A helical minibinder against UPF0237 protein DIY07_08390

Target, UPF0237 protein DIY07_08390 or a domain of it: MKAIITVVGKDSKGIVAGVSGKIAELGLNIDDISQTVLDDYFTMMTVVSSEDKKDFTVLRQELDVFGEKRGIKINIQSTAIFDAMHNL

Starting binder: SSRRRRIRRAIRRLRRRLARFFARNGIDDPEERASFFQVLAVFLIAQASGSHSPRFRRFFRRFERLLQ

Co-folded model of the target and the binder:
Amino acid sequence: MKAIITVVGKDSKGIVAGVSGKIAELGLNIDDISQTVLDDYFTMMTVVSSEDKKDFTVLRQELDVFGEKRGIKINIQSTAIFDAMHNL
Amino acid sequence: SSRRRRIRRAIRRLRRRLARFFARNGIDDPEERASFFQVLAVFLIAQASGSHSPRFRRFFRRFERLLQ
């Protein structure tokens, strides 16, 4: 399983550590991470993976709840469509 | 600033391209639409800020092919 998690919010201290901790709690590995601050907006992109099957509905719900509590928008997107293109 | 203006123009262009992509592929779910938009918008911001991650660049190129 491989996916991209993105975060958008106001510049808030501790977001990288908080989101990274939540990713680990969900049983996901962080394969790559990039963050950008533009003006007072914080954005973050992470590539995550797991050897286990994961229920994306559960992952999305957990991340939505976590993000709402902290005033940030967290999204998870499966890379499965790209895997189909890769096997052309 | 001129960087901010370039990003705003790129985001507007992205919205138009995604509208065509959603119509072409029958994607009507607002949450799914927002998911695609957020991933690509975050990438555009990172690219404008000088991101050098080859992994993210390869991933973005795959998204761009889907928008064709």
């Amino acid at each position: 399983m491989k996916a991209i998690i993105t975060v958008v919010g106001k510049d808030s201290k501790g977001i990288v550590a908080g989101v990274s901790g939540k990713i680990a709690e969900l049983g996901l590995n962080i394969d790559d991470i990039s963050q950008t601050v533009l003006d007072d907006y914080f954005t973050m992109m992470t590539v995550v993976s797991s050897e286990d099957k994961k229920d994306f509905t559960v992952l999305r719900q957990e991340l939505d709840v976590f993000g709402e509590k902290r005033g940030i928008k967290i999204n998870i997107q499966s890379t499965a469509i790209f895997d189909a293109m890769h096997n052309l | 600033s001129s960087r901010r203006r370039r990003i705003r123009r790129a985001i507007r262009r992205l919205r138009r391209r995604l509208a065509r992509f959603f119509a072409r592929n029958g994607i009507d779910d607002p949450e799914e639409r927002a998911s695609f938009f957020q991933v690509l918008a975050v990438f555009l911001i990172a690219q404008a800020s000088g991101s050098h991650s080859p992994r993210f660049r390869r991933f973005f190129r795959r998204f761009e092919r889907l928008l064709q």

The site is the face of a β-sheet. On the target, Ile4, Met45 and Val47 form a nonpolar patch, flanked by Asp32 and Ser34 on one side and Thr6, Asn75 and Gln77 on the other. Nearby lie a strand carrying Thr36 and Leu38 and a helix carrying Ile81, Phe82 and Met85. The binder has three helices, and its starting sequence is the first lead. All structures and binding effects here are computed estimates that await experimental confirmation.

1. The Ile45His + Phe59Leu variant is predicted to keep about the same affinity. In helix 2, His45 reaches further than isoleucine, hydrogen-bonding to the target's Thr43 and Leu38 backbone. In helix 3, Leu59 retains target Ile4 but releases Thr79 and Phe82, and binder Arg4 loses its salt bridge to target Asp39. Gains and losses may cancel, and the lead stands.

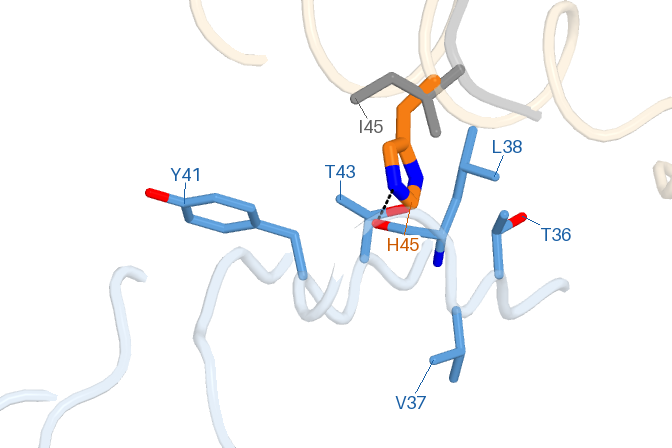
Ile45His beside target Thr36, Leu38 and Thr43, with the old side chain gray, the new one orange and target residues blue. Throughout, dashed lines are the polar contacts of just the one model drawn; only those that persist from model to model count as bonds in the text.

2. Ser35Leu + Phe43Tyr + Phe63Met, placed in the current lead, shifts predicted binding unfavorably and is dropped. No reliable pose emerges, so only the old contacts offer clues. Leucine cannot reproduce the side-chain hydrogen bonds of Ser35 to target Asn75 and Gln77, and the replaced phenylalanines rest against target Met45 and Phe82 in the lead.

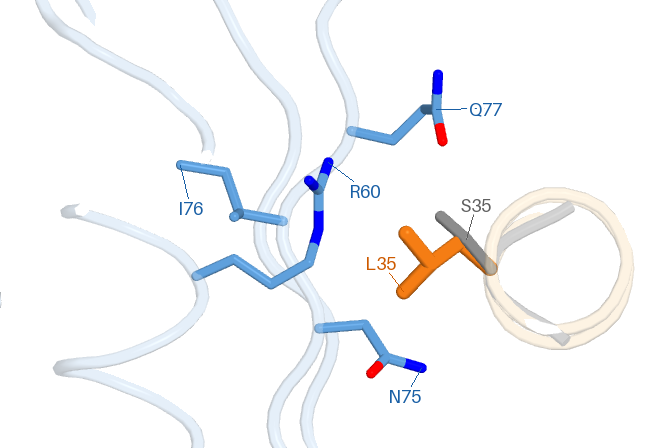
Ser35Leu beside target Arg60, Asn75, Ile76 and Gln77.

3. If Phe36Met + Leu44Pro + Arg55Glu is engineered into the binder, the target is expected to find it a looser partner. The complex cannot be modelled with confidence. Proline probably disrupts helix 2, while glutamate puts a like charge where Arg55 pairs with target Asp32. None is kept.

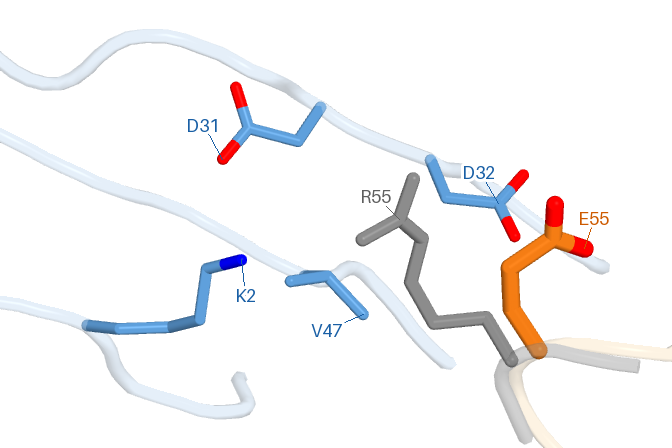
Arg55Glu beside target Lys2, Asp31, Asp32 and Val47.

4. The Glu31Asp + Phe36Leu + Phe43Met variant gains predicted affinity and becomes the current lead. In helix 2, Leu36 settles against target Gln77 and Ile81, whereas phenylalanine only grazes Gln77. Met43 keeps target Met45 and adds Ile4, suggesting that a flexible chain fits this patch well. Binder position 31 makes no steady contact before or after.

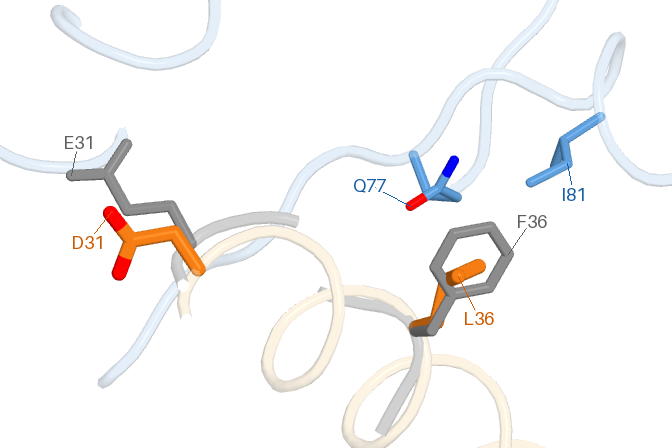
Phe36Leu and Glu31Asp, with target Gln77 and Ile81.

5. Arg8Tyr + Gln38Val + Phe56Val shifts computed binding unfavorably and is set aside. With no dependable pose, the cause is uncertain. Valine cannot supply the hydrogen bonds from Gln38 to the target's Thr6 and Lys73 backbone. The design also removes the charge that pairs with target Asp39 and shrinks the side chain covering target Met45 and Val47.

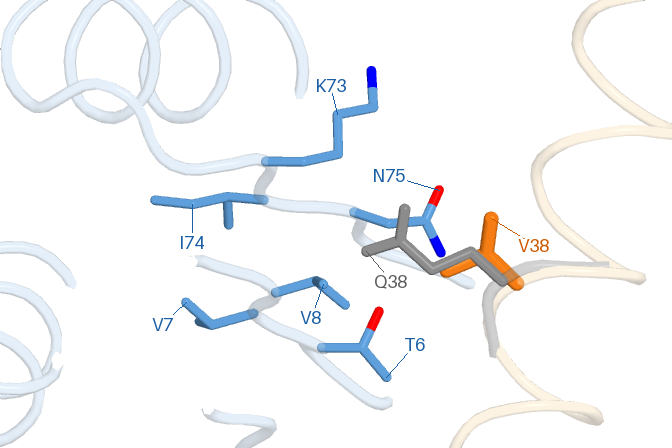
Gln38Val beside target Thr6, Val8, Lys73 and Asn75.

6. With Ala10Arg + Ser53Thr + Phe56Gln + Phe59Met, the binder is predicted to be a tighter partner, and all four carry forward. Gln56 trades some of phenylalanine's surface contact for hydrogen bonds to the target's Asp32, Ser34 and Met45 backbone, which plausibly suits this polar margin. Met59 adds target Lys2 and Val47 to Ile4 and Thr79. In the loop, Thr53 keeps serine's hydrogen bond to target Asp32 and fits more closely against it. Binder Arg10 has no steady partner.

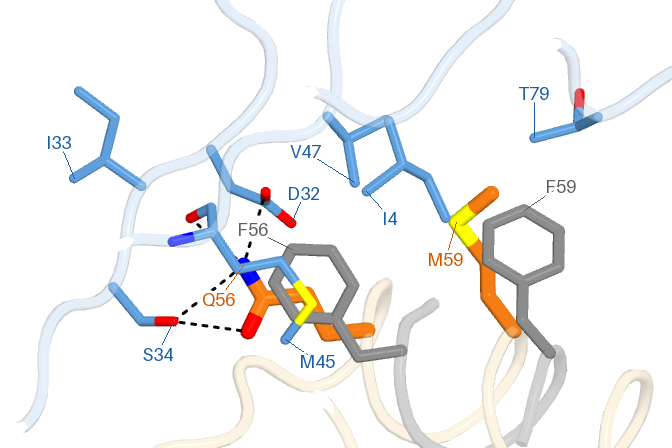
Phe56Gln and Phe59Met beside target Ile4, Asp32, Ser34, Met45 and Val47.

7. The Asn25His + Arg61Glu + Arg62Ile variant loses predicted affinity, leaving the lead in place. Binder Asn25 contacts target Met85 and binder Arg62 pairs with target Asp83, but none of the new side chains engages the target steadily. Binder Gln56 also loses its hydrogen bonds to target Asp32 and Met45, so part of the cost may be indirect.

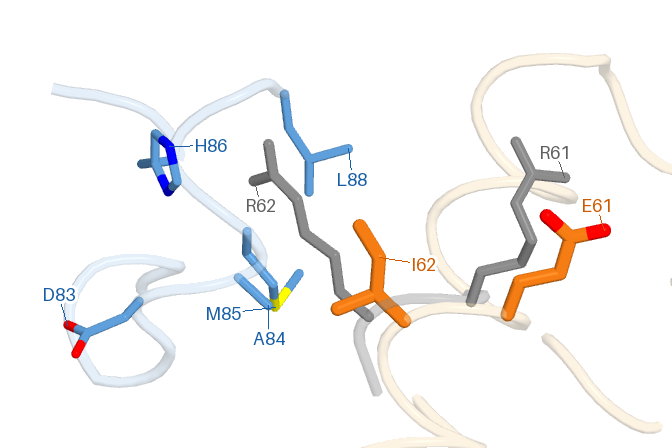
Arg62Ile and Arg61Glu, with target Asp83, Met85 and His86.

8. Arg4Lys + Ile7Glu + Val39Gln + Ser49Asn, placed in the current lead, weakens predicted binding sharply and is discarded. Its placement on the target is uncertain. In the lead, Ile7 lies against target Leu38, and Val39 against target Ile4, Thr6 and Gln77. Burying charged or polar groups at these positions is a likely penalty.

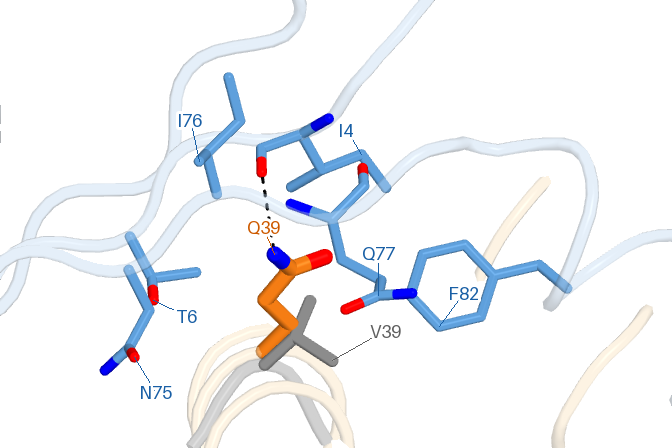
Val39Gln beside target Ile4, Thr6, Gln77 and Phe82.

9. If Leu36Phe + Thr53Ser + Met59Phe is introduced, the target is expected to find the binder a far looser partner, so the lead stands. All three restore starting residues. Phe36 contacts target Met85 instead of Gln77, Phe59 gives up target Lys2 and Thr79, and Ser53 keeps only its hydrogen bond. Target Asp32 also loses its salt bridge to binder Arg55 and its hydrogen bond to binder Gln56, which may explain much of the decline.

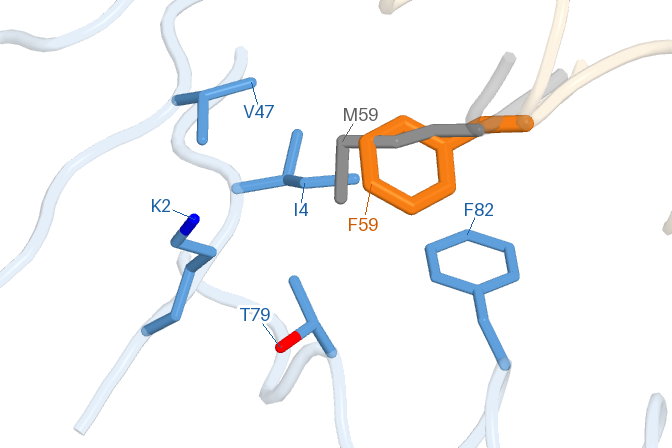
Met59Phe beside target Lys2, Ile4, Val47 and Thr79.

10. The Arg4Lys + Gln38Arg + Val39Ala variant loses computed affinity and is not kept. Lys4 preserves the salt bridge to target Asp39, which points suspicion at helix 2. There Arg38 forfeits glutamine's hydrogen bonds and brings positive charge close to target Lys73, while the small Ala39 no longer reaches target Ile4 or Thr6.

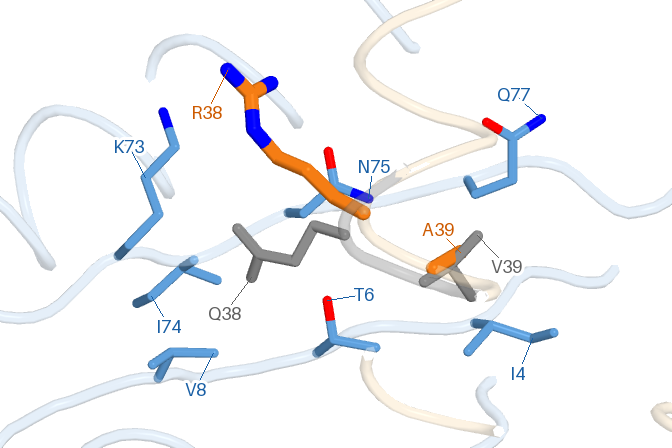
Gln38Arg and Val39Ala beside target Ile4, Thr6, Lys73, Asn75 and Gln77.

11. Gln56Lys + Phe63Leu shifts modelled binding unfavorably and is dropped. Lys56 forms a salt bridge with target Asp32 and still bonds to Ser34, but lacks glutamine's hydrogen bond to the target's Met45 backbone. Leu63 only brushes target Phe82, whereas phenylalanine meets both it and Ile4. The new charge pair apparently fails to offset the losses.

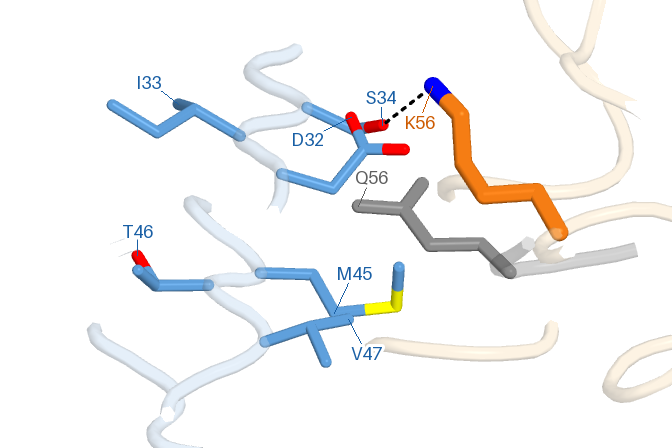
Gln56Lys beside target Asp32, Ser34 and Met45.

12. With Arg8Phe + Asn25His + Leu36Tyr, the binder is predicted to be a tighter partner and becomes the current lead. Tyr36 keeps leucine's contact with target Gln77, adds a hydrogen bond to it and reaches Phe82, plausibly using both hydroxyl and ring. In helix 1, position 25 shifts from target Met85 to Ile81, while Phe8 finds no steady partner.

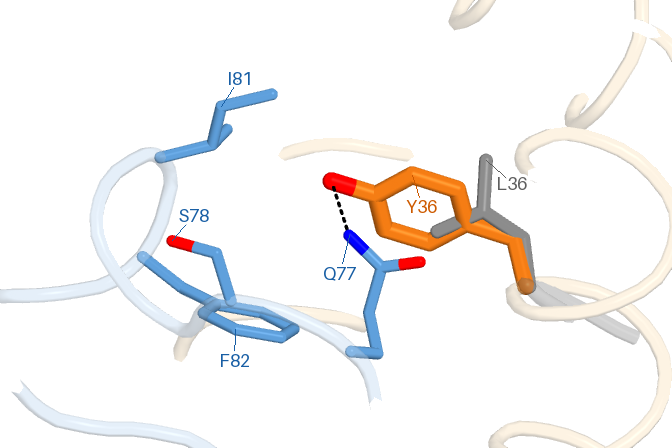
Leu36Tyr beside target Gln77, Ile81 and Phe82.

13. The Val39Leu + His52Leu + Arg62Ile variant gains predicted affinity and is carried forward. The longer Leu39 adds target Phe82 to Ile4 and Gln77. Ile62 gives up arginine's hydrogen bond to the target's Phe82 backbone but spreads over Phe82, Met85 and His86. Loop position 52 still only skims target Met45. Added nonpolar contact may outweigh the hydrogen bonds lost, including that from binder Tyr36 to target Gln77. Ile62 makes no steady contact in design 7, so its role seems to depend on context.

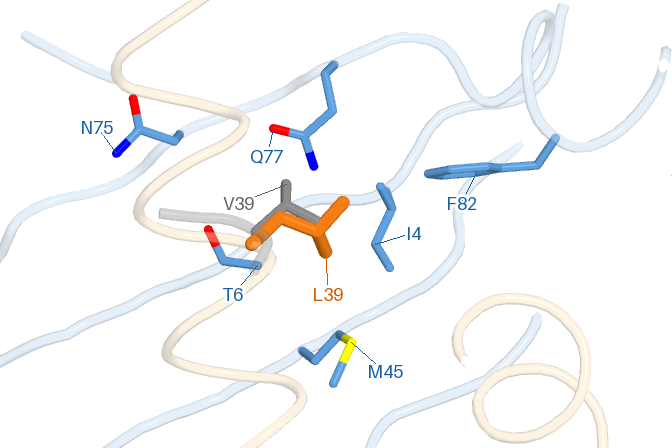
Val39Leu beside target Ile4, Gln77 and Phe82.

14. Ser49Met + Ser51Thr, placed in the current lead, shifts predicted binding favorably, and both are kept. Met49 exchanges serine's hydrogen bond to target Thr36 for close contact with Thr36 and Leu38. In the adjoining loop, Thr51 hydrogen-bonds to target Thr36, which Ser51 hardly reaches. The pair appears to cover more surface while keeping a polar partner for that threonine.

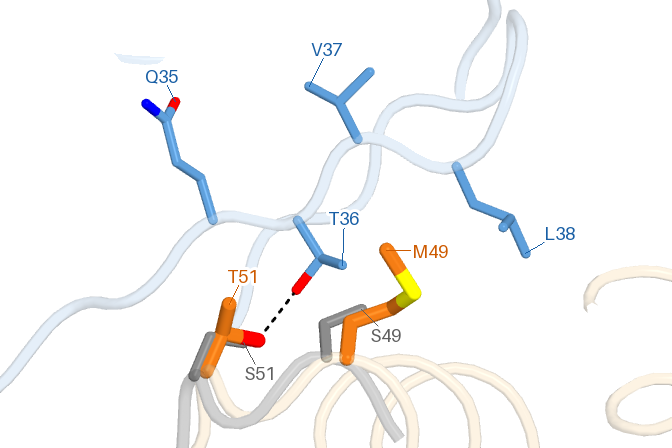
Ser51Thr and Ser49Met beside target Gln35, Thr36, Val37 and Leu38.

15. If Arg4Ala + Ala34Glu + Phe63Met is engineered in, the target is expected to find the binder a looser partner. Ala4 keeps target Leu38 but loses Asp39, and Glu34 only grazes target Lys73 and Asn75. Met63 still meets target Phe82, although binder Leu66 no longer does. The contacts single out no cause, and the lead stands.

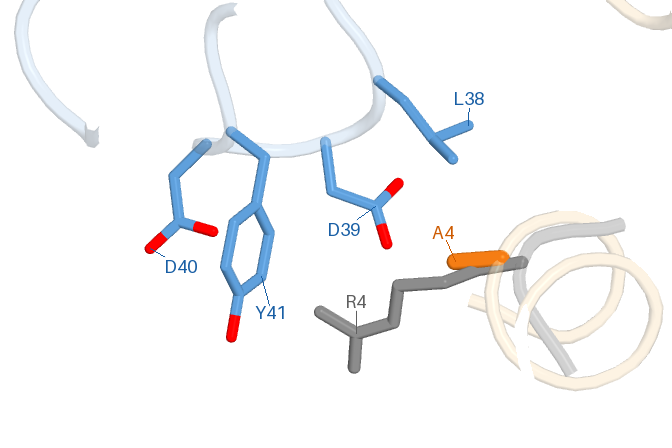
Arg4Ala beside target Leu38, Asp39, Asp40 and Tyr41.

16. The Ala19Arg + Tyr36Leu + Leu66Ala variant roughly keeps its predicted affinity and is not adopted. Leu36 sits against target Gln77 and Ile81, which tyrosine by now touches only lightly. Ala66 meets target Met85 in place of Ile81 and Phe82, and Arg19 stays out of steady contact. The changes may offset each other.

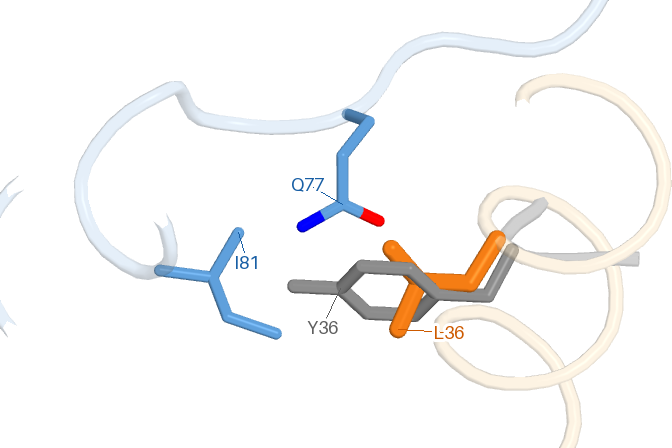
Tyr36Leu beside target Gln77 and Ile81.

Design 14 is the best overall, combining the replacements carried through designs 4, 6, 12, 13 and 14. Its interface is modelled with confidence, and it is predicted to bind far better than the starting binder.

Final binder: SSRRRRIFRRIRRLRRRLARFFARHGIDDPDERASYFQLLAVMLIAQAMGTLTPRQRRMFRIFERLLQ

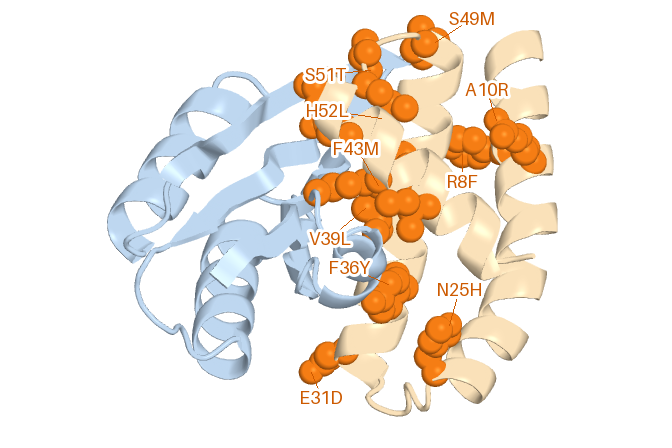
The final complex, with the target pale blue, the binder pale orange and side chains that differ from the start as orange spheres.

The predictions favor a binder with a nonpolar center and well-matched polar edges, although no replacement is tested alone. Binder Leu39, Val42, Met43 and Met59 cover the target's sheet around Ile4 and Met45. Binder Ile62, Phe63 and Leu66 gather around target Phe82, and binder Ile7, Ile45 and Met49 meet target Leu38. Binder position 36 accommodates leucine or tyrosine.

At the edges, the favored side chains make hydrogen bonds and charge pairs: Ser35 and Gln38 toward the target strands bearing Asn75 and Thr6, Thr51 toward target Thr36, and Thr53, Arg55 and Gln56 around target Asp32. The predictions argue against giving the binder a proline within helix 2, a polar or very small residue at 39, or an acidic residue at 7 or 55, and against surrendering its Gln38 or Phe63.